# Reshaping a minibinder for a viral tail assembly chaperone

The target is a tail assembly chaperone from an unclassified Annadreamyvirus, possibly just one domain of the full protein.

Target sequence: MASGYTSKLHDGEQEFSEFVLDCARAFGAYIHLRDEPNAVLSKIEDDTPNRIRALDRAQQAYDEFTALSEDEQKEMHKEYVLRTRKYNEDSAKNRTEVAERYGRMLGKVIAWNPPKELENLKDFMKEQLESSIEFDCKPYEAKILEFDEWLDNHVSHLLRSIEYAEDDIEKEKKRVKEQHAWHEALLKAAQQF

The binding site is helical and rich in acidic residues, including the target's D148, D152, E163, E166, D167 and E170. Nonpolar L151, V155 and L159 lie among them, and K173, K174 and K177 add positive charge at one end.

The starting minibinder has 63 residues and meets the target mainly through its first helix.

Starting sequence: SGPTAGLSPPEKIRYHLREHLKKRRPRLSRLLIEQIGDGDPQAAIEETRQQLIDSIDEYIAAL

Structure prediction before any mutation:
Amino acid sequence: MASGYTSKLHDGEQEFSEFVLDCARAFGAYIHLRDEPNAVLSKIEDDTPNRIRALDRAQQAYDEFTALSEDEQKEMHKEYVLRTRKYNEDSAKNRTEVAERYGRMLGKVIAWNPPKELENLKDFMKEQLESSIEFDCKPYEAKILEFDEWLDNHVSHLLRSIEYAEDDIEKEKKRVKEQHAWHEALLKAAQQF
Amino acid sequence: SGPTAGLSPPEKIRYHLREHLKKRRPRLSRLLIEQIGDGDPQAAIEETRQQLIDSIDEYIAAL
Repeated sequence: MASGYTSKLHDGEQEFSEFVLDCARAFGAYIHLRDEPNAVLSKIEDDTPNRIRALDRAQQAYDEFTALSEDEQKEMHKEYVLRTRKYNEDSAKNRTEVAERYGRMLGKVIAWNPPKELENLKDFMKEQLESSIEFDCKPYEAKILEFDEWLDNHVSHLLRSIEYAEDDIEKEKKRVKEQHAWHEALLKAAQQF
Repeated sequence: SGPTAGLSPPEKIRYHLREHLKKRRPRLSRLLIEQIGDGDPQAAIEETRQQLIDSIDEYIAAL
């Protein structure tokens, strides 16, 4: 994955001077982002209805799939194969393009003769690019599963989606309950002035 | 390979549903096993399929 220093190159072209400045900013290490000064007591938003709808959609997906005939499930598998082949082709092309962009910038960094005060920055820039090439451009292809194994994985995925949606509902209910309790305690404490 | 090798698509689906229920509804799974005794849980599911389906529906409706 691209680091916070190389993400712009991962996503597209970047000028050498911008890359230098981005790296220099992070190398300076002691700059903190300003805190948001607005610890405002806002109205408690309850997202439980949306999360219930997500559970309904996950349940519906499971119900629809398990109601399909074996032939219909095999047709879905064929679509999965085509999508995965396209993903693998597109990913390979993207990795090649990213590797070319990283390589061109690395060449510029290697050729740069910086002032003495910036020699450590050059080393840092080189290390970031080399690391990004190693991790972002490593060949990878998603395995294409035969129908039998795909079916196991697909059903398991549908059930995990239900599990995650259930857990999300519980988390939101707990969050809202805790925020109400905290808000009531704050209001009560404020009344004691 | 794996615990569902050689099973038909409906049998694979039933296996994954049962494992899901064991994880998410351990009380329900335990009650079904106790109701049937030492019997095979898959056979118990086949004998009480509608009762299990109704119990799942009740759980989902309570969410």

All structures and binding effects here are predicted by computation, not measured in a laboratory. Each mutant is made from, and compared with, the best design so far, called the working design.

## K to R at position 12, K to T at position 22

Does this mutant gain or lose affinity for the target?

Prediction: It gains affinity.

In the first helix, K12 forms salt bridges with target D148 and D152 and rests against L151 and D152. R12 keeps these contacts, packs against D148 and hydrogen bonds to its backbone, plausibly because arginine's broad tip offers more donors. Position 22 makes no lasting contact with either side chain. The binder shifts, bringing its T4 against target D152 and its R27 against E166 and E170. Neither swap can be credited alone, and both enter the working design.

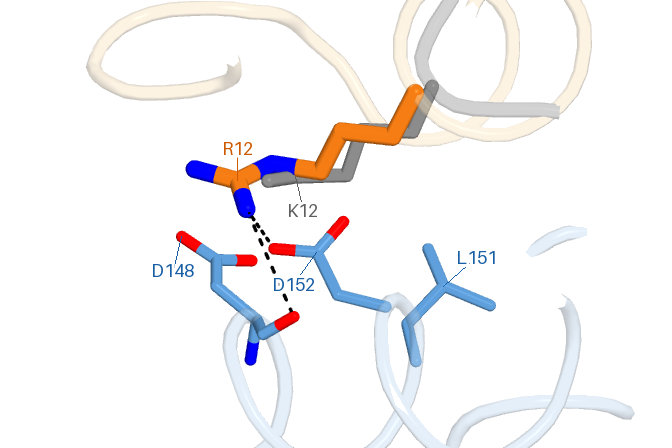
K to R at position 12 beside target D148, L151 and D152, with the old side chain gray, the new one orange and target residues blue. Only one of the repeated predictions is pictured each time, with dashes for its possible hydrogen bonds; the text follows the consensus of the predictions, so the two can differ.

## R to M at position 12

Is there any binding penalty from this swap?

Prediction: Yes, a large one.

Methionine is long enough to pack but has no charge to pair with target D148 and D152. The mutant has no reliable bound pose, which suggests that packing alone cannot hold this acidic patch. R12 stays.

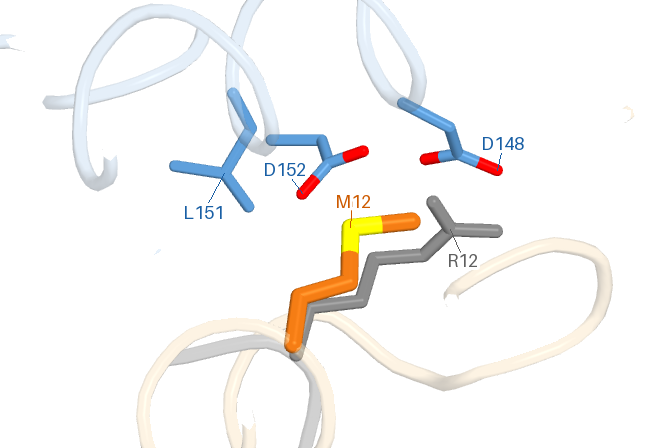
R to M at position 12, with target D148, L151 and D152.

## R to L at position 24

What's the binding verdict on leucine here?

Prediction: Unfavorable, with much weaker binding.

Farther along the first helix, R24 forms salt bridges with target E163, E166 and D167. Leucine is shorter and neutral, and the model cannot place the mutant with confidence. Losing the charge that faces this acidic cluster is the likely cause, and R24 is kept.

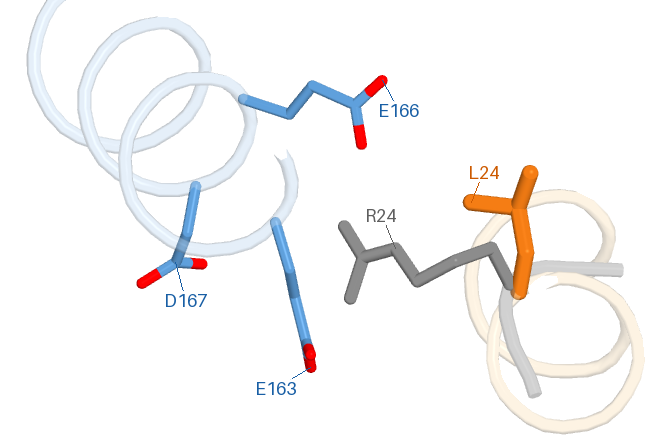
R to L at position 24, with target E163, E166 and D167.

## G to A at position 37

True or false: this swap would boost affinity.

Prediction: True, affinity goes up.

Neither residue holds a contact with the target. Alanine favors a helix more than glycine does, so it may steady this end of the first helix. The pose moves: binder R24 gains a hydrogen bond to the backbone of target E163, and R25 a salt bridge with E166. Binder H20 loses its packing on E163, as R27 does on E166 and E170. A37 joins the working design.

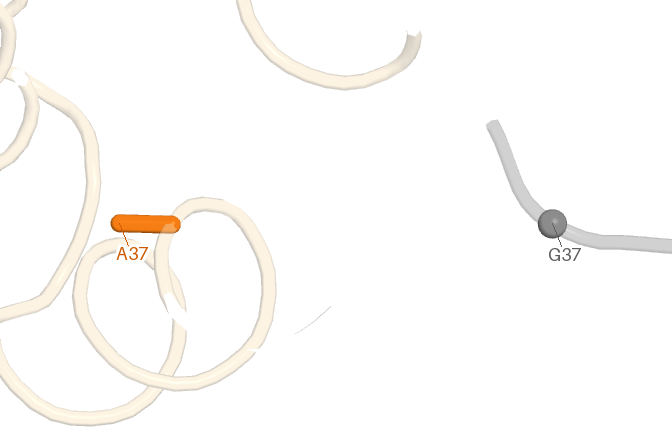
G to A at position 37, with the old binder overlaid on the new pose and no target residue near enough to draw.

## R to V at position 25, Q to E at position 42

True or false: these swaps change binding very little.

Prediction: False; binding deteriorates sharply.

V25 gives up arginine's salt bridge with target E166, while position 42, in the second helix, stays out of steady contact. As the binder shifts, its I13 settles against target T66 and its R24 loses the bond to E163's backbone. Valine's poor fit in helices or the extra negative charge could contribute, but the effects cannot be separated. Both swaps are dropped.

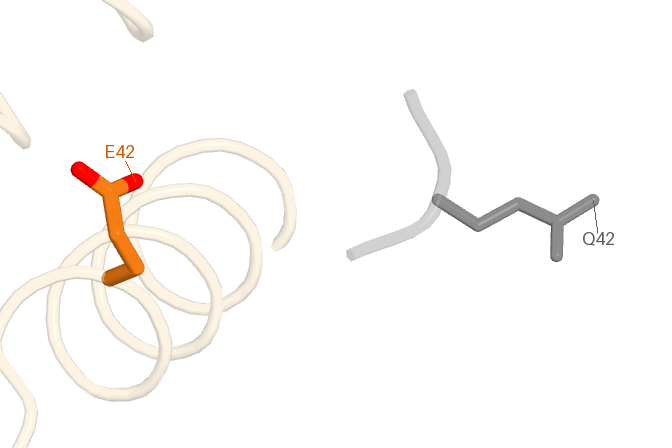
Q to E at position 42, with the old binder overlaid on the new pose and no target residue within drawing range.

## R to Y at position 12, L to H at position 52

Does this pair raise or lower affinity?

Prediction: It lowers affinity greatly.

No dependable pose emerges. Tyrosine cannot replace R12's salt bridges with target D148 and D152. Binder L52, in the second helix, only grazes target L55, and a polar histidine there might disturb the binder's own packing. Either swap could contribute, and neither is retained.

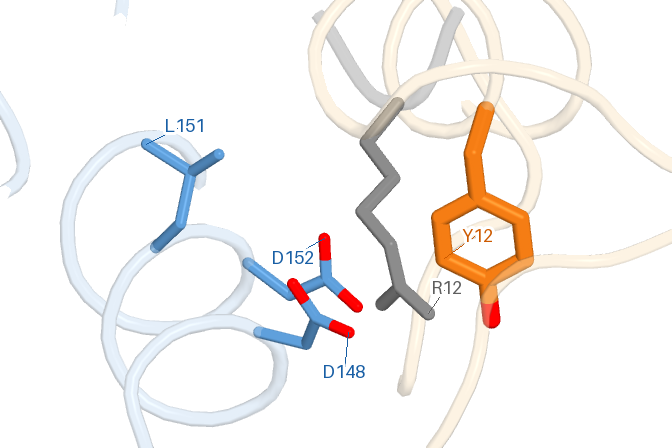
R to Y at position 12, with target D148, L151 and D152.

## T to I at position 4, L to R at position 63

Do these swaps carry a binding penalty?

Prediction: Yes, they do.

T4, in the opening loop, hydrogen bonds to target D152 and packs against it. Isoleucine keeps the packing but has no hydroxyl for the bond, and binder R12 also loses its bond to D148's backbone. Position 63, the binder's last, has no stable contact in either form. The lost bonds are a plausible cause, though the swap at 63 may also matter. The working design stands.

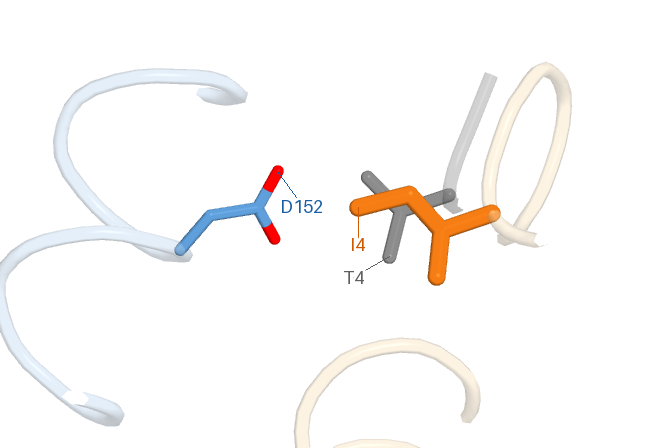
T to I at position 4, with target D152.

## R to K at position 12, R to H at position 24

What's the binding verdict on this pair?

Prediction: Unfavorable, with far weaker binding.

The mutant has no trustworthy pose. Lysine keeps the charge facing target D148 and D152, as in the starting design. Histidine is short and mostly neutral, a poor substitute for R24 against target E163, E166 and D167. Position 24 is thus the stronger suspect, though untested alone here. Both arginines stay.

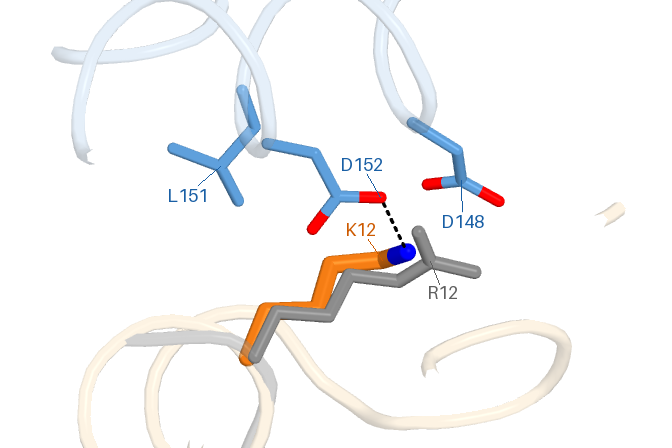
R to K at position 12, with target D148, L151 and D152.

## R to I at position 25, P to A at position 26

True or false: these swaps would strengthen binding.

Prediction: True, affinity goes up by a wide margin.

Neither new residue makes steady contact with the target, and R25's salt bridge with target E166 disappears. The binder repositions so that its R27 pairs with E166, while its H20 packs against E163 and hydrogen bonds to L159's backbone. Binder K23 loses its salt bridge with E163, and R24 loses its packing and backbone bond there.

Proline interrupts a helix's backbone hydrogen bonding, so alanine may let the first helix present its side chains better, although neither swap is isolated. R25's salt bridge appears dispensable, so its loss alone is unlikely to explain the earlier valine mutant. Both swaps enter the working design.

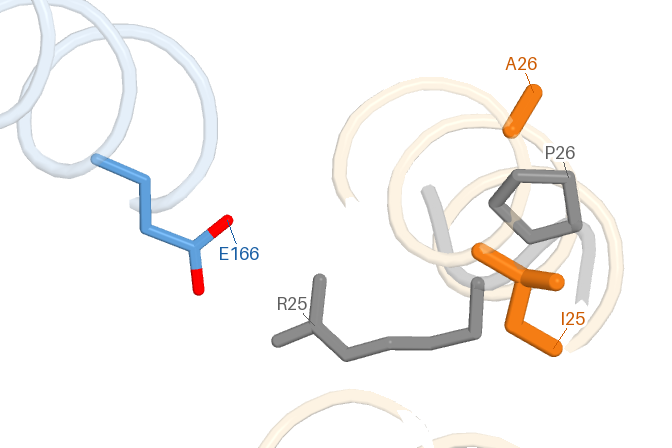
R to I at position 25 and P to A at position 26, with target E166.

## H to F at position 16

True or false: this swap makes little difference to binding.

Prediction: True.

H16, in the first helix, hydrogen bonds to target D152 and S156 and packs against D152 and V155. Phenylalanine keeps only the packing, while binder I13 gains contact with target T66. Nonpolar contact may make up for the missing bonds. With no clear gain, H16 stays.

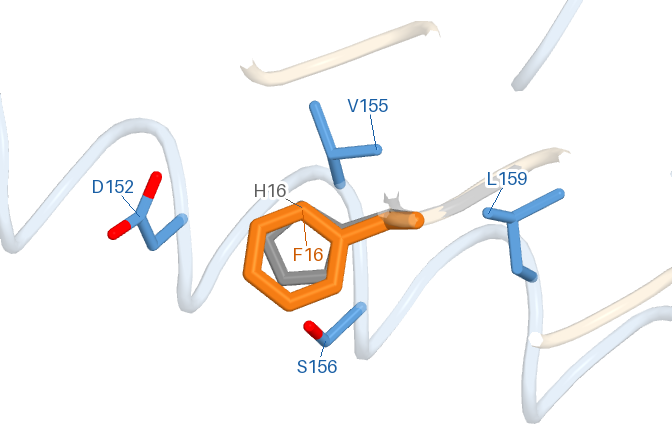
H to F at position 16, with target D152, V155, S156 and L159.

## L to M at position 17, D to E at position 38

Does this mutant gain or lose affinity?

Prediction: It loses affinity.

Both positions lie in the first helix. L17 only brushes target Y62 and L159, whereas M17 packs against them. E38 preserves aspartate's salt bridge with target K177. Binder I13 picks up target T66, and H20 trades its bond to L159's backbone for one to E163. These contacts do not clearly explain the loss, and the mutant is set aside.

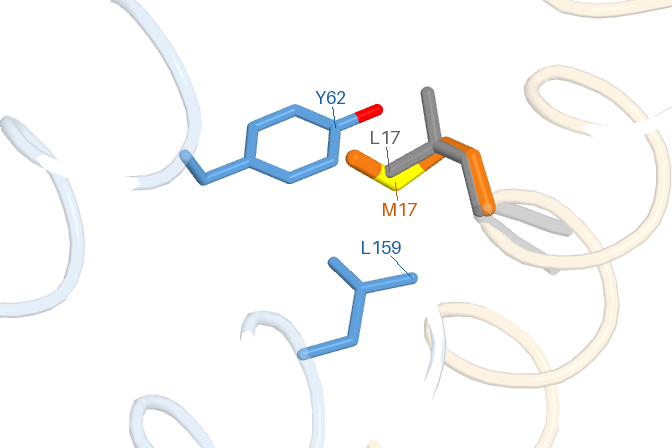
L to M at position 17, with target Y62 and L159.

## D to E at position 38

Is there any binding penalty from this swap by itself?

Prediction: None, and no bonus either.

Either acidic side chain reaches target K177, whose flexibility probably accommodates the difference in length. This points to M17, alone or combined with E38, as the source of the previous loss. D38 remains.

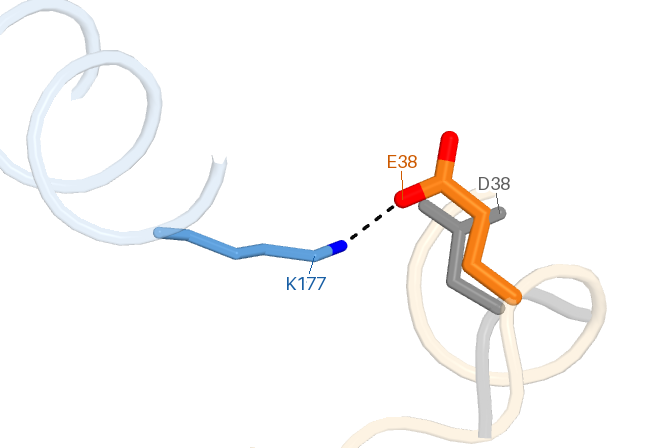
D to E at position 38, with target K177.

## P to A at position 9

What's the binding verdict on alanine here?

Prediction: Indifferent, with no real change.

At the start of the first helix, P9 lies against target E70, F147 and L151. The smaller alanine keeps only E70, suggesting that the other contacts contribute little. The working design retains P9.

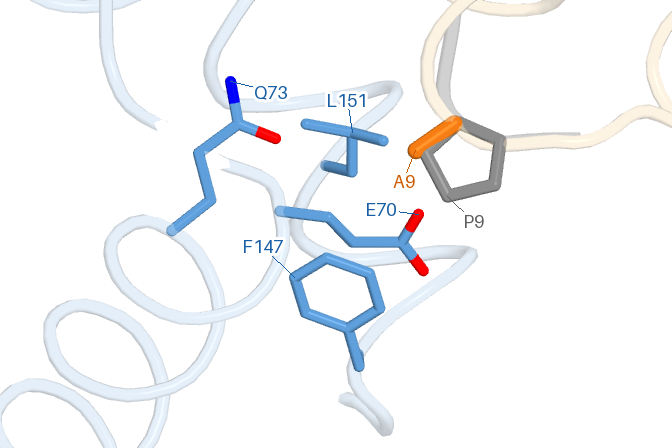
P to A at position 9, with target E70, Q73, F147 and L151.

## R to V at position 12, R to F at position 27

True or false: this pair would boost affinity.

Prediction: False; affinity falls steeply.

V12 still touches target L151 and D152 but loses the salt bridges and the bond to D148's backbone. In the same helix, F27 keeps the packing on target E170 but gives up salt bridges with E166, D167 and E170.

Binder I13 gains packing on target T66 and V155, H16 exchanges its bond to S156 for one to D152's backbone, and H20 loses its bond to L159's backbone. Nonpolar contact seems a poor replacement for charge pairing, though each swap's share is unknown. Both are discarded.

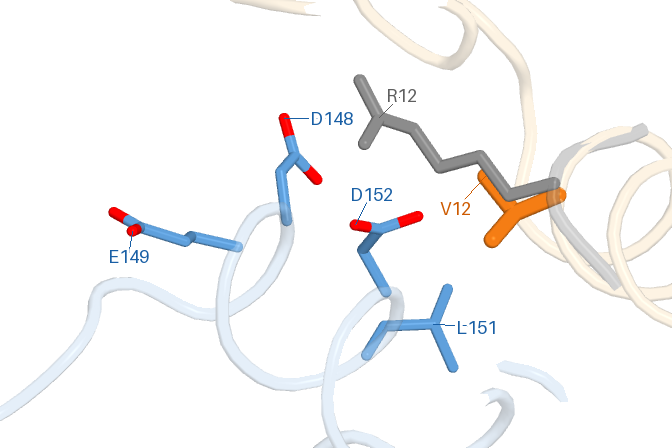
R to V at position 12, with target D148, E149, L151 and D152.

## I to N at position 13, R to H at position 27

True or false: these swaps leave binding much as it is.

Prediction: False; binding deteriorates severely.

I13 sits lightly against target Y62, T66, Q73 and V155, and asparagine makes that spot polar. Histidine at 27 is unlikely to sustain arginine's salt bridges with target E166, D167 and E170. With no credible pose for the mutant, either swap could be responsible. The working design is unchanged.

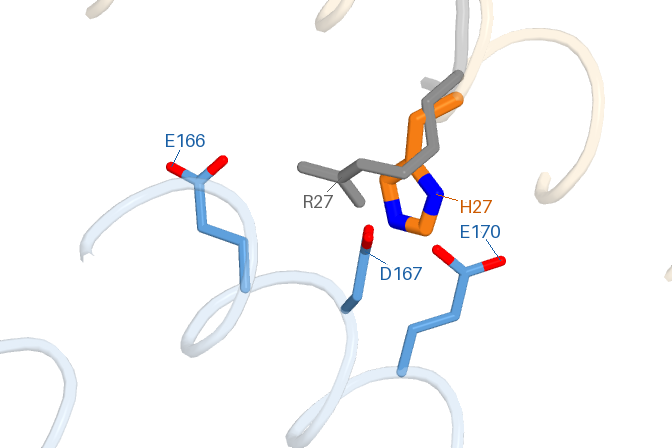
R to H at position 27, with the mutant overlaid on the earlier design's pose beside target E166, D167 and E170.

## E to N at position 34

Does this mutant gain or lose affinity?

Prediction: Neither; affinity is about the same.

Late in the first helix, E34 forms a salt bridge with target K174, while asparagine makes no lasting contact. This pair may contribute little because water competes for both charges. E34 stays.

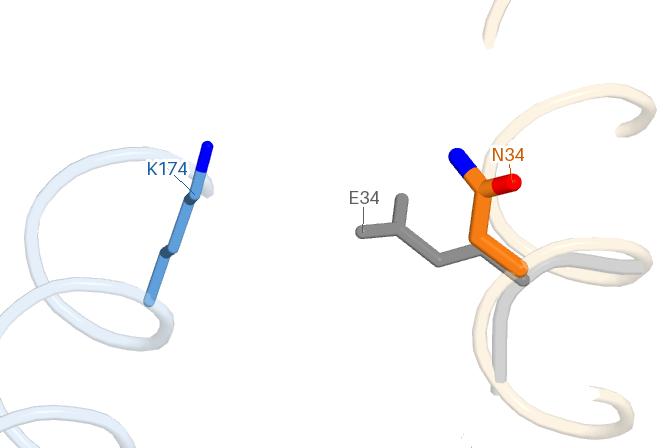
E to N at position 34, with target K174.

## R to K at position 12, A to F at position 26

Is there any binding penalty from this pair?

Prediction: No real penalty, and no bonus either.

K12 packs against target D148, L151 and D152 and keeps the D152 salt bridge, but loses the bridge and backbone bond to D148. Position 26 remains out of steady contact. Binder I13 gains target T66, T4 loses its packing on D152, and H16 loses its bond to S156.

Lysine appears adequate here, at least alongside F26, which adds to the suspicion that H24 caused the earlier loss with K12. Neither swap is adopted.

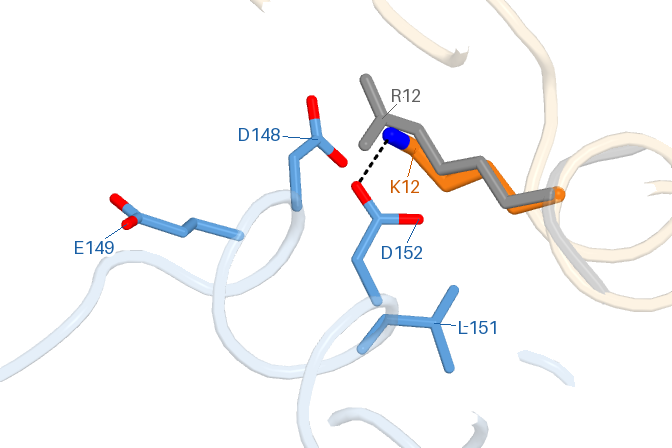
R to K at position 12, with target D148, E149, L151 and D152.

## The final design

The best design carries K to R at position 12, K to T at position 22, R to I at position 25, P to A at position 26 and G to A at position 37. Its predicted binding is far stronger than the starting design's, and its interface is modelled with confidence.

Final sequence: SGPTAGLSPPERIRYHLREHLTKRIARLSRLLIEQIADGDPQAAIEETRQQLIDSIDEYIAAL

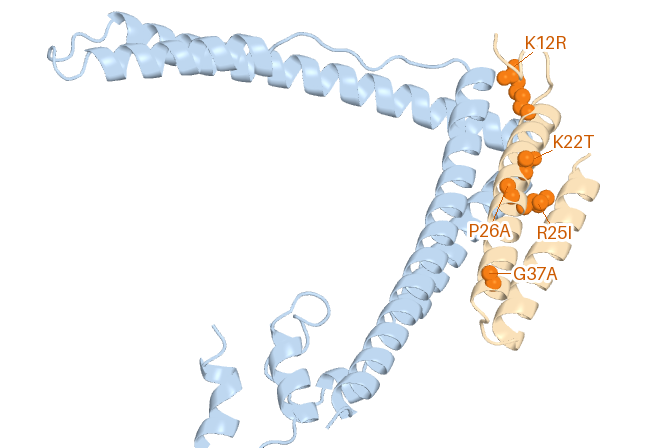
The final complex, with the target pale blue, the binder pale orange and side chains that differ from the start as orange spheres.

## What this target wants from a binder

The predictions favor long, positively charged side chains along the binder's first helix. Position 12 wants arginine, or possibly lysine, against target D148 and D152. Arginine at 24 pairs with target E166, and arginine at 27 with E166, D167 and E170. Every mutant with a mostly or fully neutral residue at one of these positions has much weaker predicted binding, though only 12 and 24 are tested singly.

Around these charges, the predictions favor a hydrogen bond donor at binder position 4 for target D152, and accept histidine or phenylalanine at 16 against V155. Binder H20 lies against target L159, I162 and E163, and L31 against E170. Acidic binder residues 34, 38, 40 and 47 meet the target's lysines, although the charge at 34 is dispensable. Position 9 accepts proline or alanine.

Away from the contacts, the predictions favor helix-friendly residues: alanine over glycine at 37, and isoleucine at 25 together with alanine in place of proline at 26. They argue against giving up positive charge for nonpolar packing at 12, 24 or 27, and against assuming that a closer fit, such as methionine's at 17, will improve predicted binding.